Q: The target is a phage protein from Clostridium butyricum.

Target sequence: MNGFNEEVFIPEKIRSGANIPVKVSEVDLKAAESIKEMQPVYYNSTSKEFTIKSENGELYGFSAVASEVSEENISKTQIPVYLSGEFYKSSVKDVLANEEDVNALAILARKLGIFLE

Starting binder: GKYYLRVYRFDAEDDGRLEFAINLELENPVLDYDAFQDRSGNIQLFYLEERNPDDESDSEIWMRRYIIEAQ

Predicted structure:
Amino acid sequence: MNGFNEEVFIPEKIRSGANIPVKVSEVDLKAAESIKEMQPVYYNSTSKEFTIKSENGELYGFSAVASEVSEENISKTQIPVYLSGEFYKSSVKDVLANEEDVNALAILARKLGIFLE
Amino acid sequence: GKYYLRVYRFDAEDDGRLEFAINLELENPVLDYDAFQDRSGNIQLFYLEERNPDDESDSEIWMRRYIIEAQ
């Protein structure tokens, strides 16, 4: 146990259930993009980039962290992304303009095993 | 009651030698978890905890993130 440090983040009430497994993976978020917790992450197969932009992209998952662009991280940023699970729709409202966008996102997400409820 | 979540890392290139072990002592039960080693060698652990498990009307599911830094 010697030689390691622990870091505990503030817990989040973002899961609506535990019937779907927790699955998390890292991606390299496109350079110069800031992201919020539970913001959707898309994969653009043309540019081969993970991005916050939905245009020409396929929904991949939802960010587990917030990350801001700064002088120190103007390149691609490695972020953890939730790939499956049961989450509250309210968990994504801060990043989406309206409930119609959340409902449209929910339809896409459930095809991946991510349920917004 | 007390609950435990143990994390082990093994060196796949050195015949599976145990590199470290940590035992997290928790106040709440763990419903599920996932973990991975990030590019910096840190272990990022995500787990679901059930808060107030004995009170069905007030039981909640919370996601917690725990980072074990490499030394």
């Amino acid at each position: 146990m010697n030689g390691f440090n622990e870091e505990v983040f503030i817990p989040e009430k973002i899961r609506s259930g535990a019937n779907i497994p927790v699955k998390v993976s890292e991606v390299d978020l496109k350079a110069a993009e800031s992201i919020k917790e539970m913001q959707p992450v898309y994969y653009n197969s043309t540019s081969k980039e993970f991005t916050i932009k939905s245009e020409n992209g396929e929904l991949y998952g939802f960010s587990a962290v917030a990350s801001e662009v700064s002088e120190e991280n103007i390149s691609k940023t490695q972020i953890p992304v939730y790939l499956s699970g049961e989450f509250y729709k309210s968990s994504v409202k801060d990043v989406l303009a309206n409930e119609e966008d959340v409902n449209a996102l929910a339809i896409l997400a459930r095809k991946l095993g991510i349920f917004l409820e | 009651g007390k609950y435990y979540l143990r994390v082990y890392r093994f060196d796949a290139e050195d015949d599976g030698r145990l590199e470290f072990a940590i035992n997290l002592e928790l106040e709440n039960p763990v419903l599920d978890y996932d973990a991975f080693q990030d590019r910096s060698g840190n272990i990022q652990l995500f787990y679901l905890e059930e808060r107030n498990p004995d009170d069905e009307s007030d039981s909640e599911i919370w996601m917690r993130r725990y980072i074990i830094e490499a030394q």

All structures and outcomes here are model predictions, and none has been tested experimentally.

Is the Y66R variant predicted to bind better or worse than the starting design?

A: Far better, and it becomes the baseline. On the binder's fifth strand, Tyr66 rests against the target's Glu6 and Val8. Arginine keeps the Val8 contact and forms a salt bridge with Glu6, so charge pairing probably explains the gain.

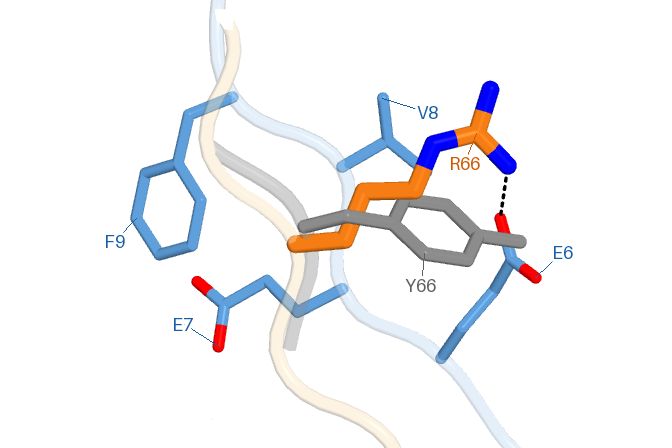
Y66R beside target Glu6 and Val8, with the old side chain gray, the new one orange and target residues blue. In every panel, a dashed line is a polar contact in that particular model; only those that persist from model to model count as bonds in the text.

Q: Does I61A/W62F retain, exceed or fall short of the baseline's predicted binding?

A: It falls far short, with no reliable placement on the target. In the baseline's fifth strand, Ile61 touches target Gly17, while Trp62 covers Pro11, Glu12 and Lys13. Both replacements are smaller and may leave that loop poorly covered.

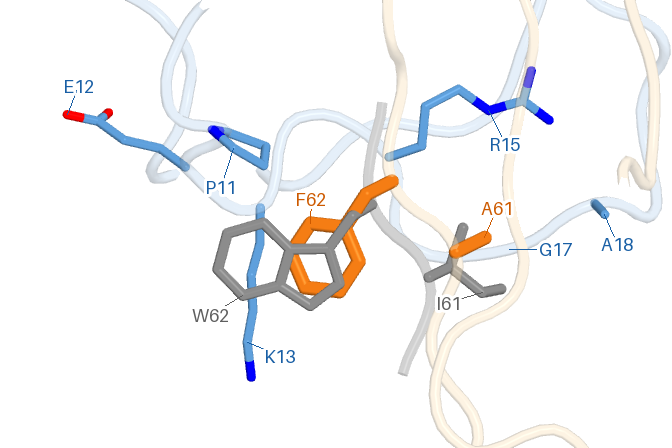
I61A/W62F near target Pro11, Glu12, Lys13 and Gly17.

Q: Would E69Y/A70P tend to improve or spoil binding?

A: It is predicted to improve it, and both edits carry forward. In the binder's tail, Tyr69 keeps Glu69's backbone hydrogen bond to target Asn5, lies against Asn5 and Glu6, and hydrogen-bonds to Glu7. Removing a negative charge near these glutamates may help. Ala70 only grazes the target and Pro70 makes no lasting contact, though proline could stiffen the tail.

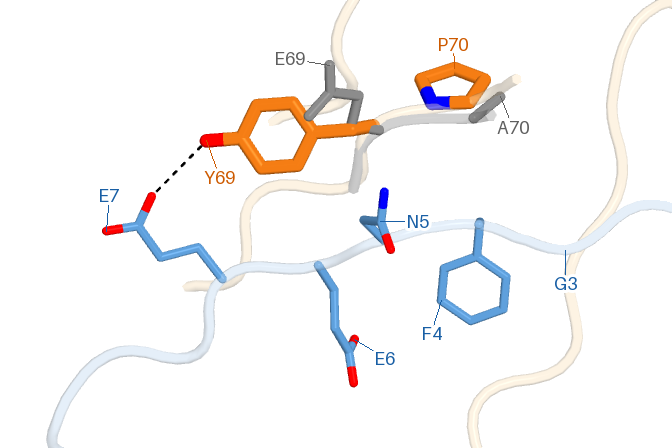
E69Y/A70P alongside target Gly3 through Glu7.

Q: If we introduce R64E/R65E, should we expect improvement?

A: No, expect a steep decline, with no dependable bound structure. Both fifth-strand arginines hydrogen-bond to the backbone of target Phe9; Arg64 also touches Pro11, and Arg65 the Phe9 residue more broadly. Glutamates are shorter and add negative charge near an acidic stretch of the target, which plausibly disfavors docking.

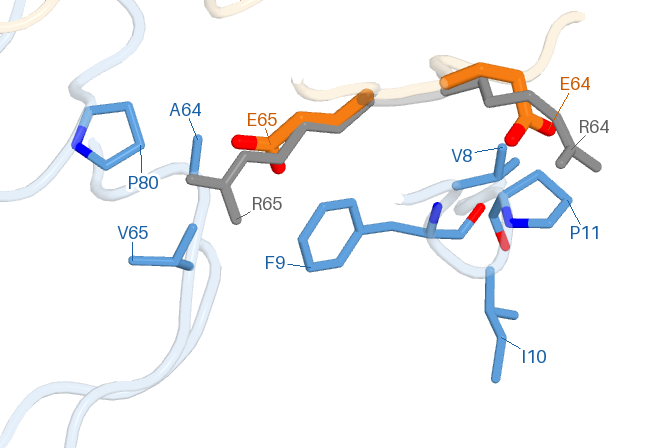
R64E/R65E laid onto the earlier design's pose, near target Phe9 and Pro11.

Q: Is I22V better or worse?

A: Neither; predicted binding is about the same, and the baseline stays. Isoleucine and valine both reach target Phe4 from the binder's second strand, and binder Phe20 now touches it too. The lost methyl group seems to matter little in this setting.

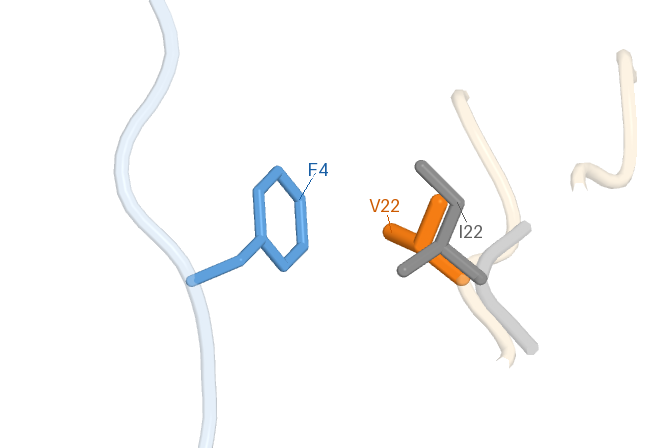
I22V next to target Phe4.

Q: Does D32S/E49D retain the baseline's binding?

A: It is predicted to fall short. On the binder's third strand, Ser32 preserves Asp32's hydrogen bond to the backbone of target Val22 but no longer nestles against that residue. Fourth-strand position 49 makes no persistent contact either way. The lost packing may matter, although neither edit is isolated.

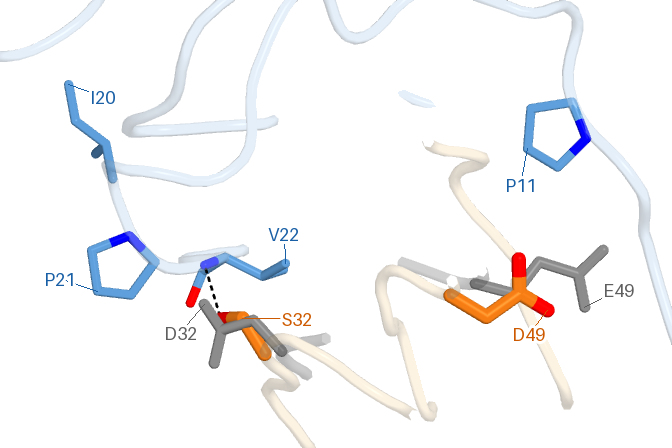
D32S/E49D with target Pro11, Ile20, Pro21 and Val22.

Q: Would V7I/Y33F help or hurt?

A: It helps in the predictions and becomes the baseline. First-strand position 7 stays off the target, and third-strand position 33 only brushes target Val22, before and after. Binder Ile22 and Gln71 actually lose contacts with target Phe4 and Gly3, respectively. The interface doesn't explain the gain; better packing within the binder is one possibility.

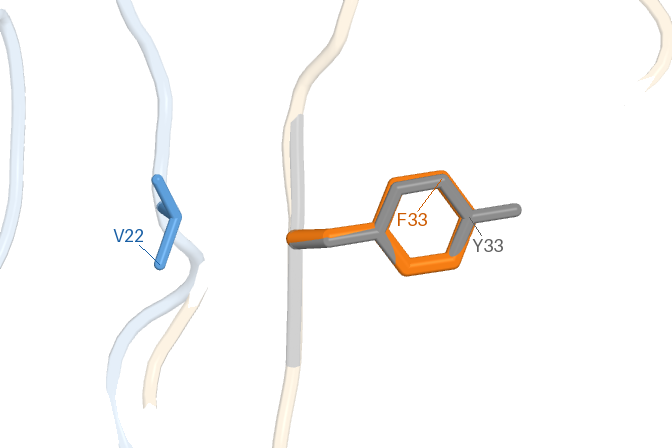
Y33F beside target Val22.

Q: Should we expect improvement from A21S?

A: No, expect no meaningful change, so the baseline keeps Ala21. Neither residue engages the target from this second-strand position, which leaves the added hydroxyl without a partner there.

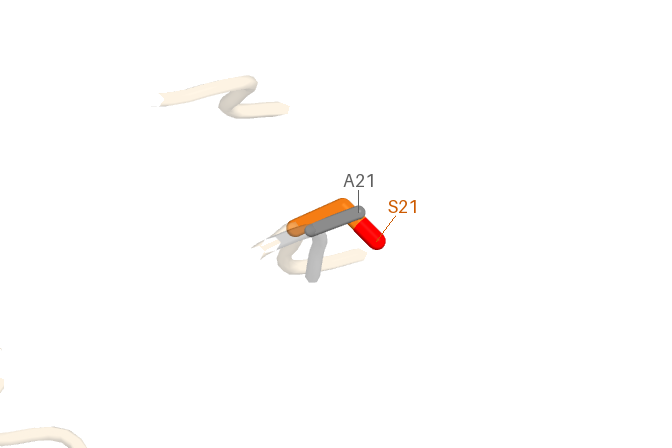
A21S, with no target residue close enough to be drawn.

Q: On the current baseline, is I22V better or worse?

A: Worse; predicted binding drops and Ile22 stays. The binder's Ile22 now has no regular target contact, whereas Val22 reaches target Phe4, so contacts don't account for the loss. The same edit was neutral earlier, suggesting that its effect depends on the surrounding sequence.

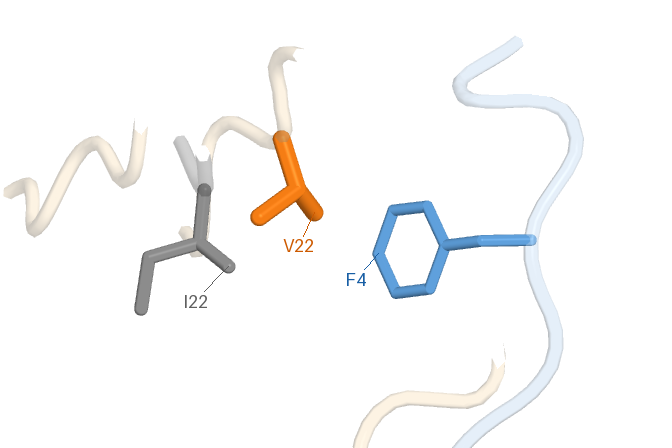
I22V near target Phe4.

Q: Does L31A/D38Y exceed, retain or fall short of the baseline?

A: It falls far short, and no convincing complex is predicted. Both edits lie in the binder's third strand, where Leu31 meets target Ala18 and Asp38 sits near the like-charged Glu26. Removing that repulsion sounds helpful, but tyrosine adds bulk and alanine gives up hydrophobic surface. Either could be responsible.

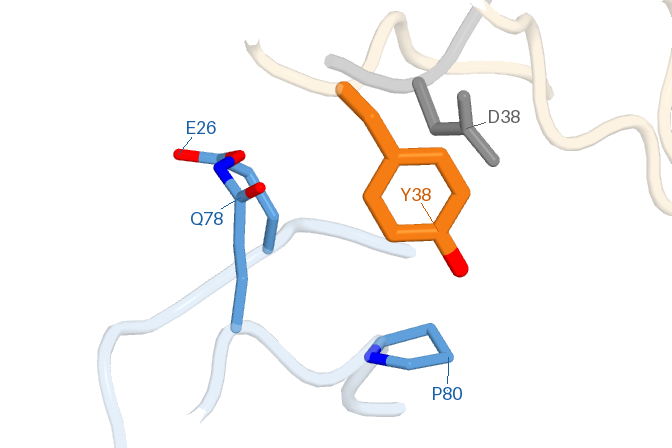
D38Y near target Glu26, Gln78 and Pro80.

Q: Would L24F/M63L tend to improve or spoil binding?

A: It is predicted to spoil it badly. Fifth-strand Met63 reaches the target's Ile14, Arg15, Val22 and Tyr82. Leucine keeps the backbone hydrogen bond to Glu12 but, of those neighbors, touches only Tyr82. Methionine's long, flexible chain probably fits better than a branched one. Second-strand position 24 just skims target Glu6 either way, though phenylalanine could disturb the binder's fold.

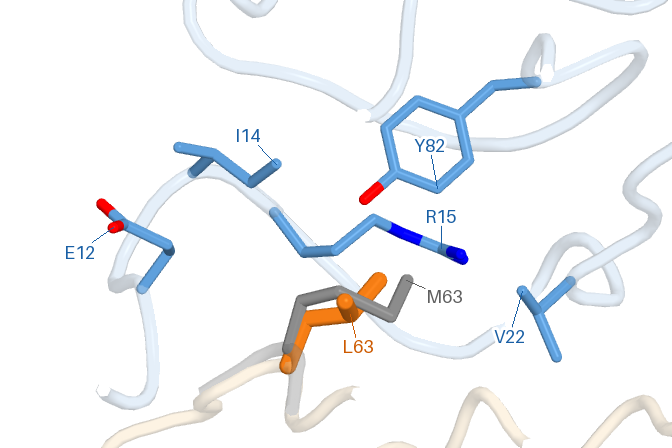
M63L among target Glu12, Ile14, Arg15, Val22 and Tyr82.

Q: If we introduce F46Y/I67Y, should the binder improve?

A: No, expect a large decline. On the fourth strand, Tyr46 keeps Phe46's contacts with target Val24, Ala64, Pro80 and Tyr82, but brings a hydroxyl into a largely nonpolar site. On the fifth, Tyr67 loses Ile67's backbone bond to target Glu7 and its packing against Phe9, merely grazing Asn5. Binder Tyr69 also lets go of Glu6 and Glu7. This suggests loosened strand pairing, though both edits may contribute.

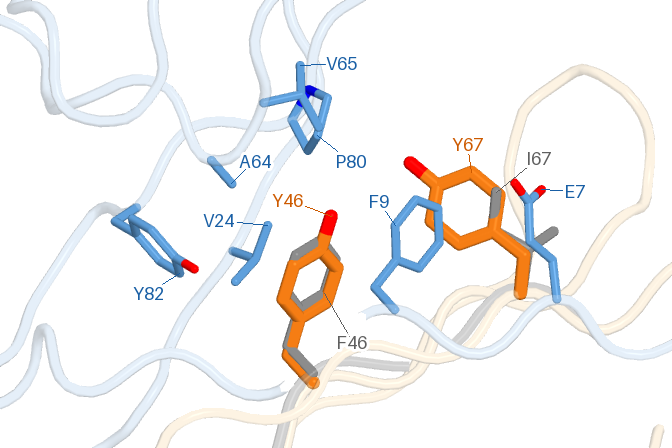
F46Y/I67Y with target Glu7, Phe9, Val24, Ala64, Pro80 and Tyr82.

Q: Is F46V/L48Y better or worse?

A: Far worse in the predictions, with no trustworthy binding arrangement. Phe46 fills the site just described, and its strand neighbor Leu48 lies against target Arg15, Ala18 and Val22. Valine may leave a gap while tyrosine crowds the adjoining surface.

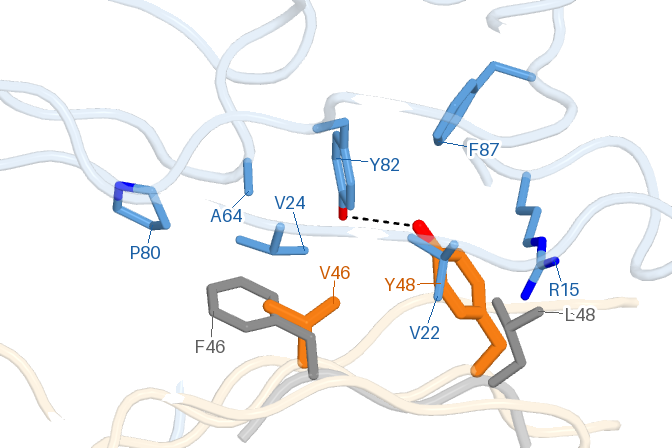
F46V/L48Y near target Arg15, Val22, Val24, Ala64, Pro80 and Tyr82.

Q: Does S59P retain the baseline's binding?

A: It retains it, as modelled, but isn't adopted. Neither serine nor proline holds onto the target from this binder loop. Binder Arg64 loses a contact with target Val8, at no evident cost.

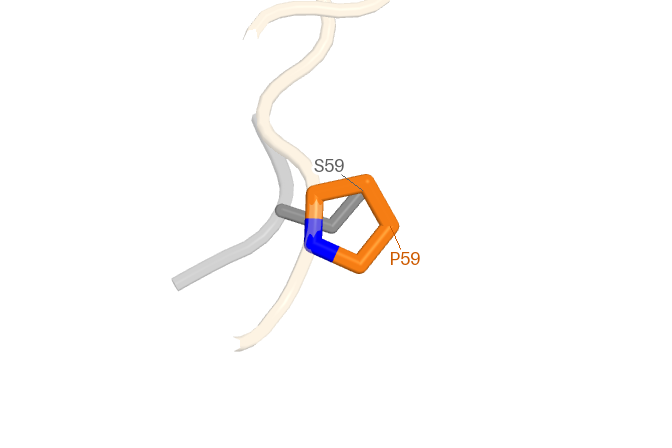
S59P, with no target residue near enough to show.

Q: Would D15G help or hurt?

A: Seemingly neither, by prediction, so Asp15 stays. This binder loop position has no stable target contact with either residue, and removing its charge makes little difference.

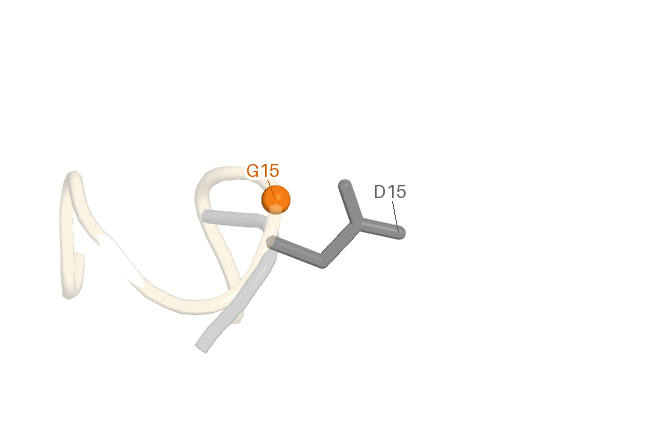
D15G, with no target residue within drawing range.

Q: Should we expect improvement from A12I?

A: No, expect much the same binding, and the baseline is unchanged. Like alanine, the larger isoleucine finds no target surface to settle on from this binder loop.

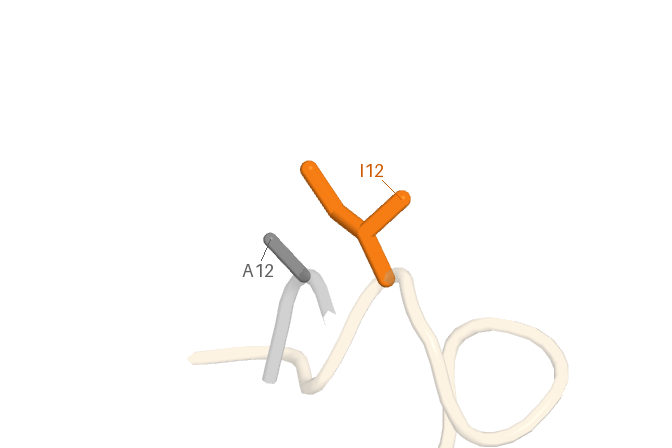
A12I, with no target residue close enough to appear.

Q: Is R66G better or worse?

A: Worse; predicted binding drops. Glycine gives up the salt bridge to target Glu6 and the Val8 contact, only brushing Phe9. Binder Arg65 and Ile67 also lose their backbone bonds to target Phe9 and Glu7. Glycine's flexibility probably loosens the strand, adding to the loss of the charge pair.

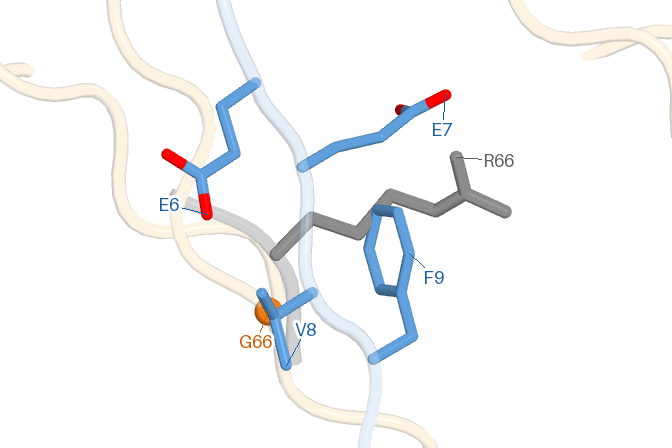
R66G alongside target Glu6 through Phe9.

Q: Which design is best overall?

A: The one carrying V7I/Y33F/Y66R/E69Y/A70P. It is predicted to bind far better than the start, with a confidently modelled interface.

Final binder: GKYYLRIYRFDAEDDGRLEFAINLELENPVLDFDAFQDRSGNIQLFYLEERNPDDESDSEIWMRRRIIYPQ

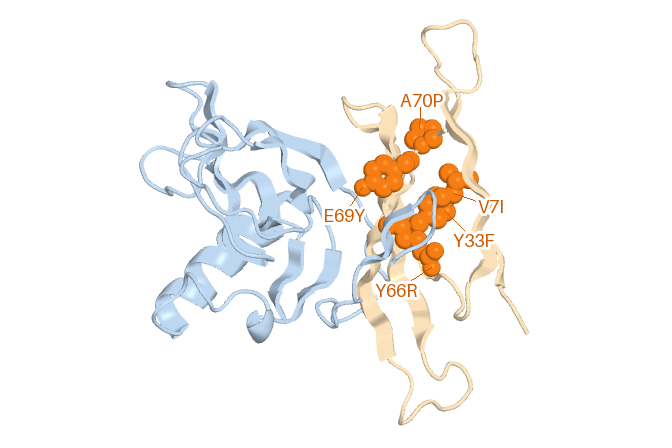
The whole final complex, with the target pale blue, the binder pale orange and side chains that differ from the start as orange spheres.

Q: What does this target want from a binder?

A: The predictions favor a strand and tail that pair backbone to backbone with the target, through binder positions 63, 65, 67 and 69. The clearest side-chain preference is arginine at 66, opposite target Glu6. Tyr69 with Pro70 is also favored, as is keeping Arg64 and Arg65.

The modelled packing rests on flexible Met63, aromatic Phe46 and Trp62, and aliphatic Leu31, Leu48, Ile61 and Ile67. Along the binder's third strand, Asp32 and Asp34 hydrogen-bond to the target's backbone and Phe36 covers target Val24, while the following loop's Arg39 pairs with target Asp28. Ile7 with Phe33 is favored despite making little contact.

The predictions argue against glutamates at binder positions 64 and 65, glycine at 66, valine at 22 in the final background, and resizing the packed hydrophobic side chains. Most of those packing lessons come from paired edits, so individual preferences remain uncertain. The edits at binder positions 12, 15, 21 and 59, which make no firm target contact, offer no meaningful predicted gain.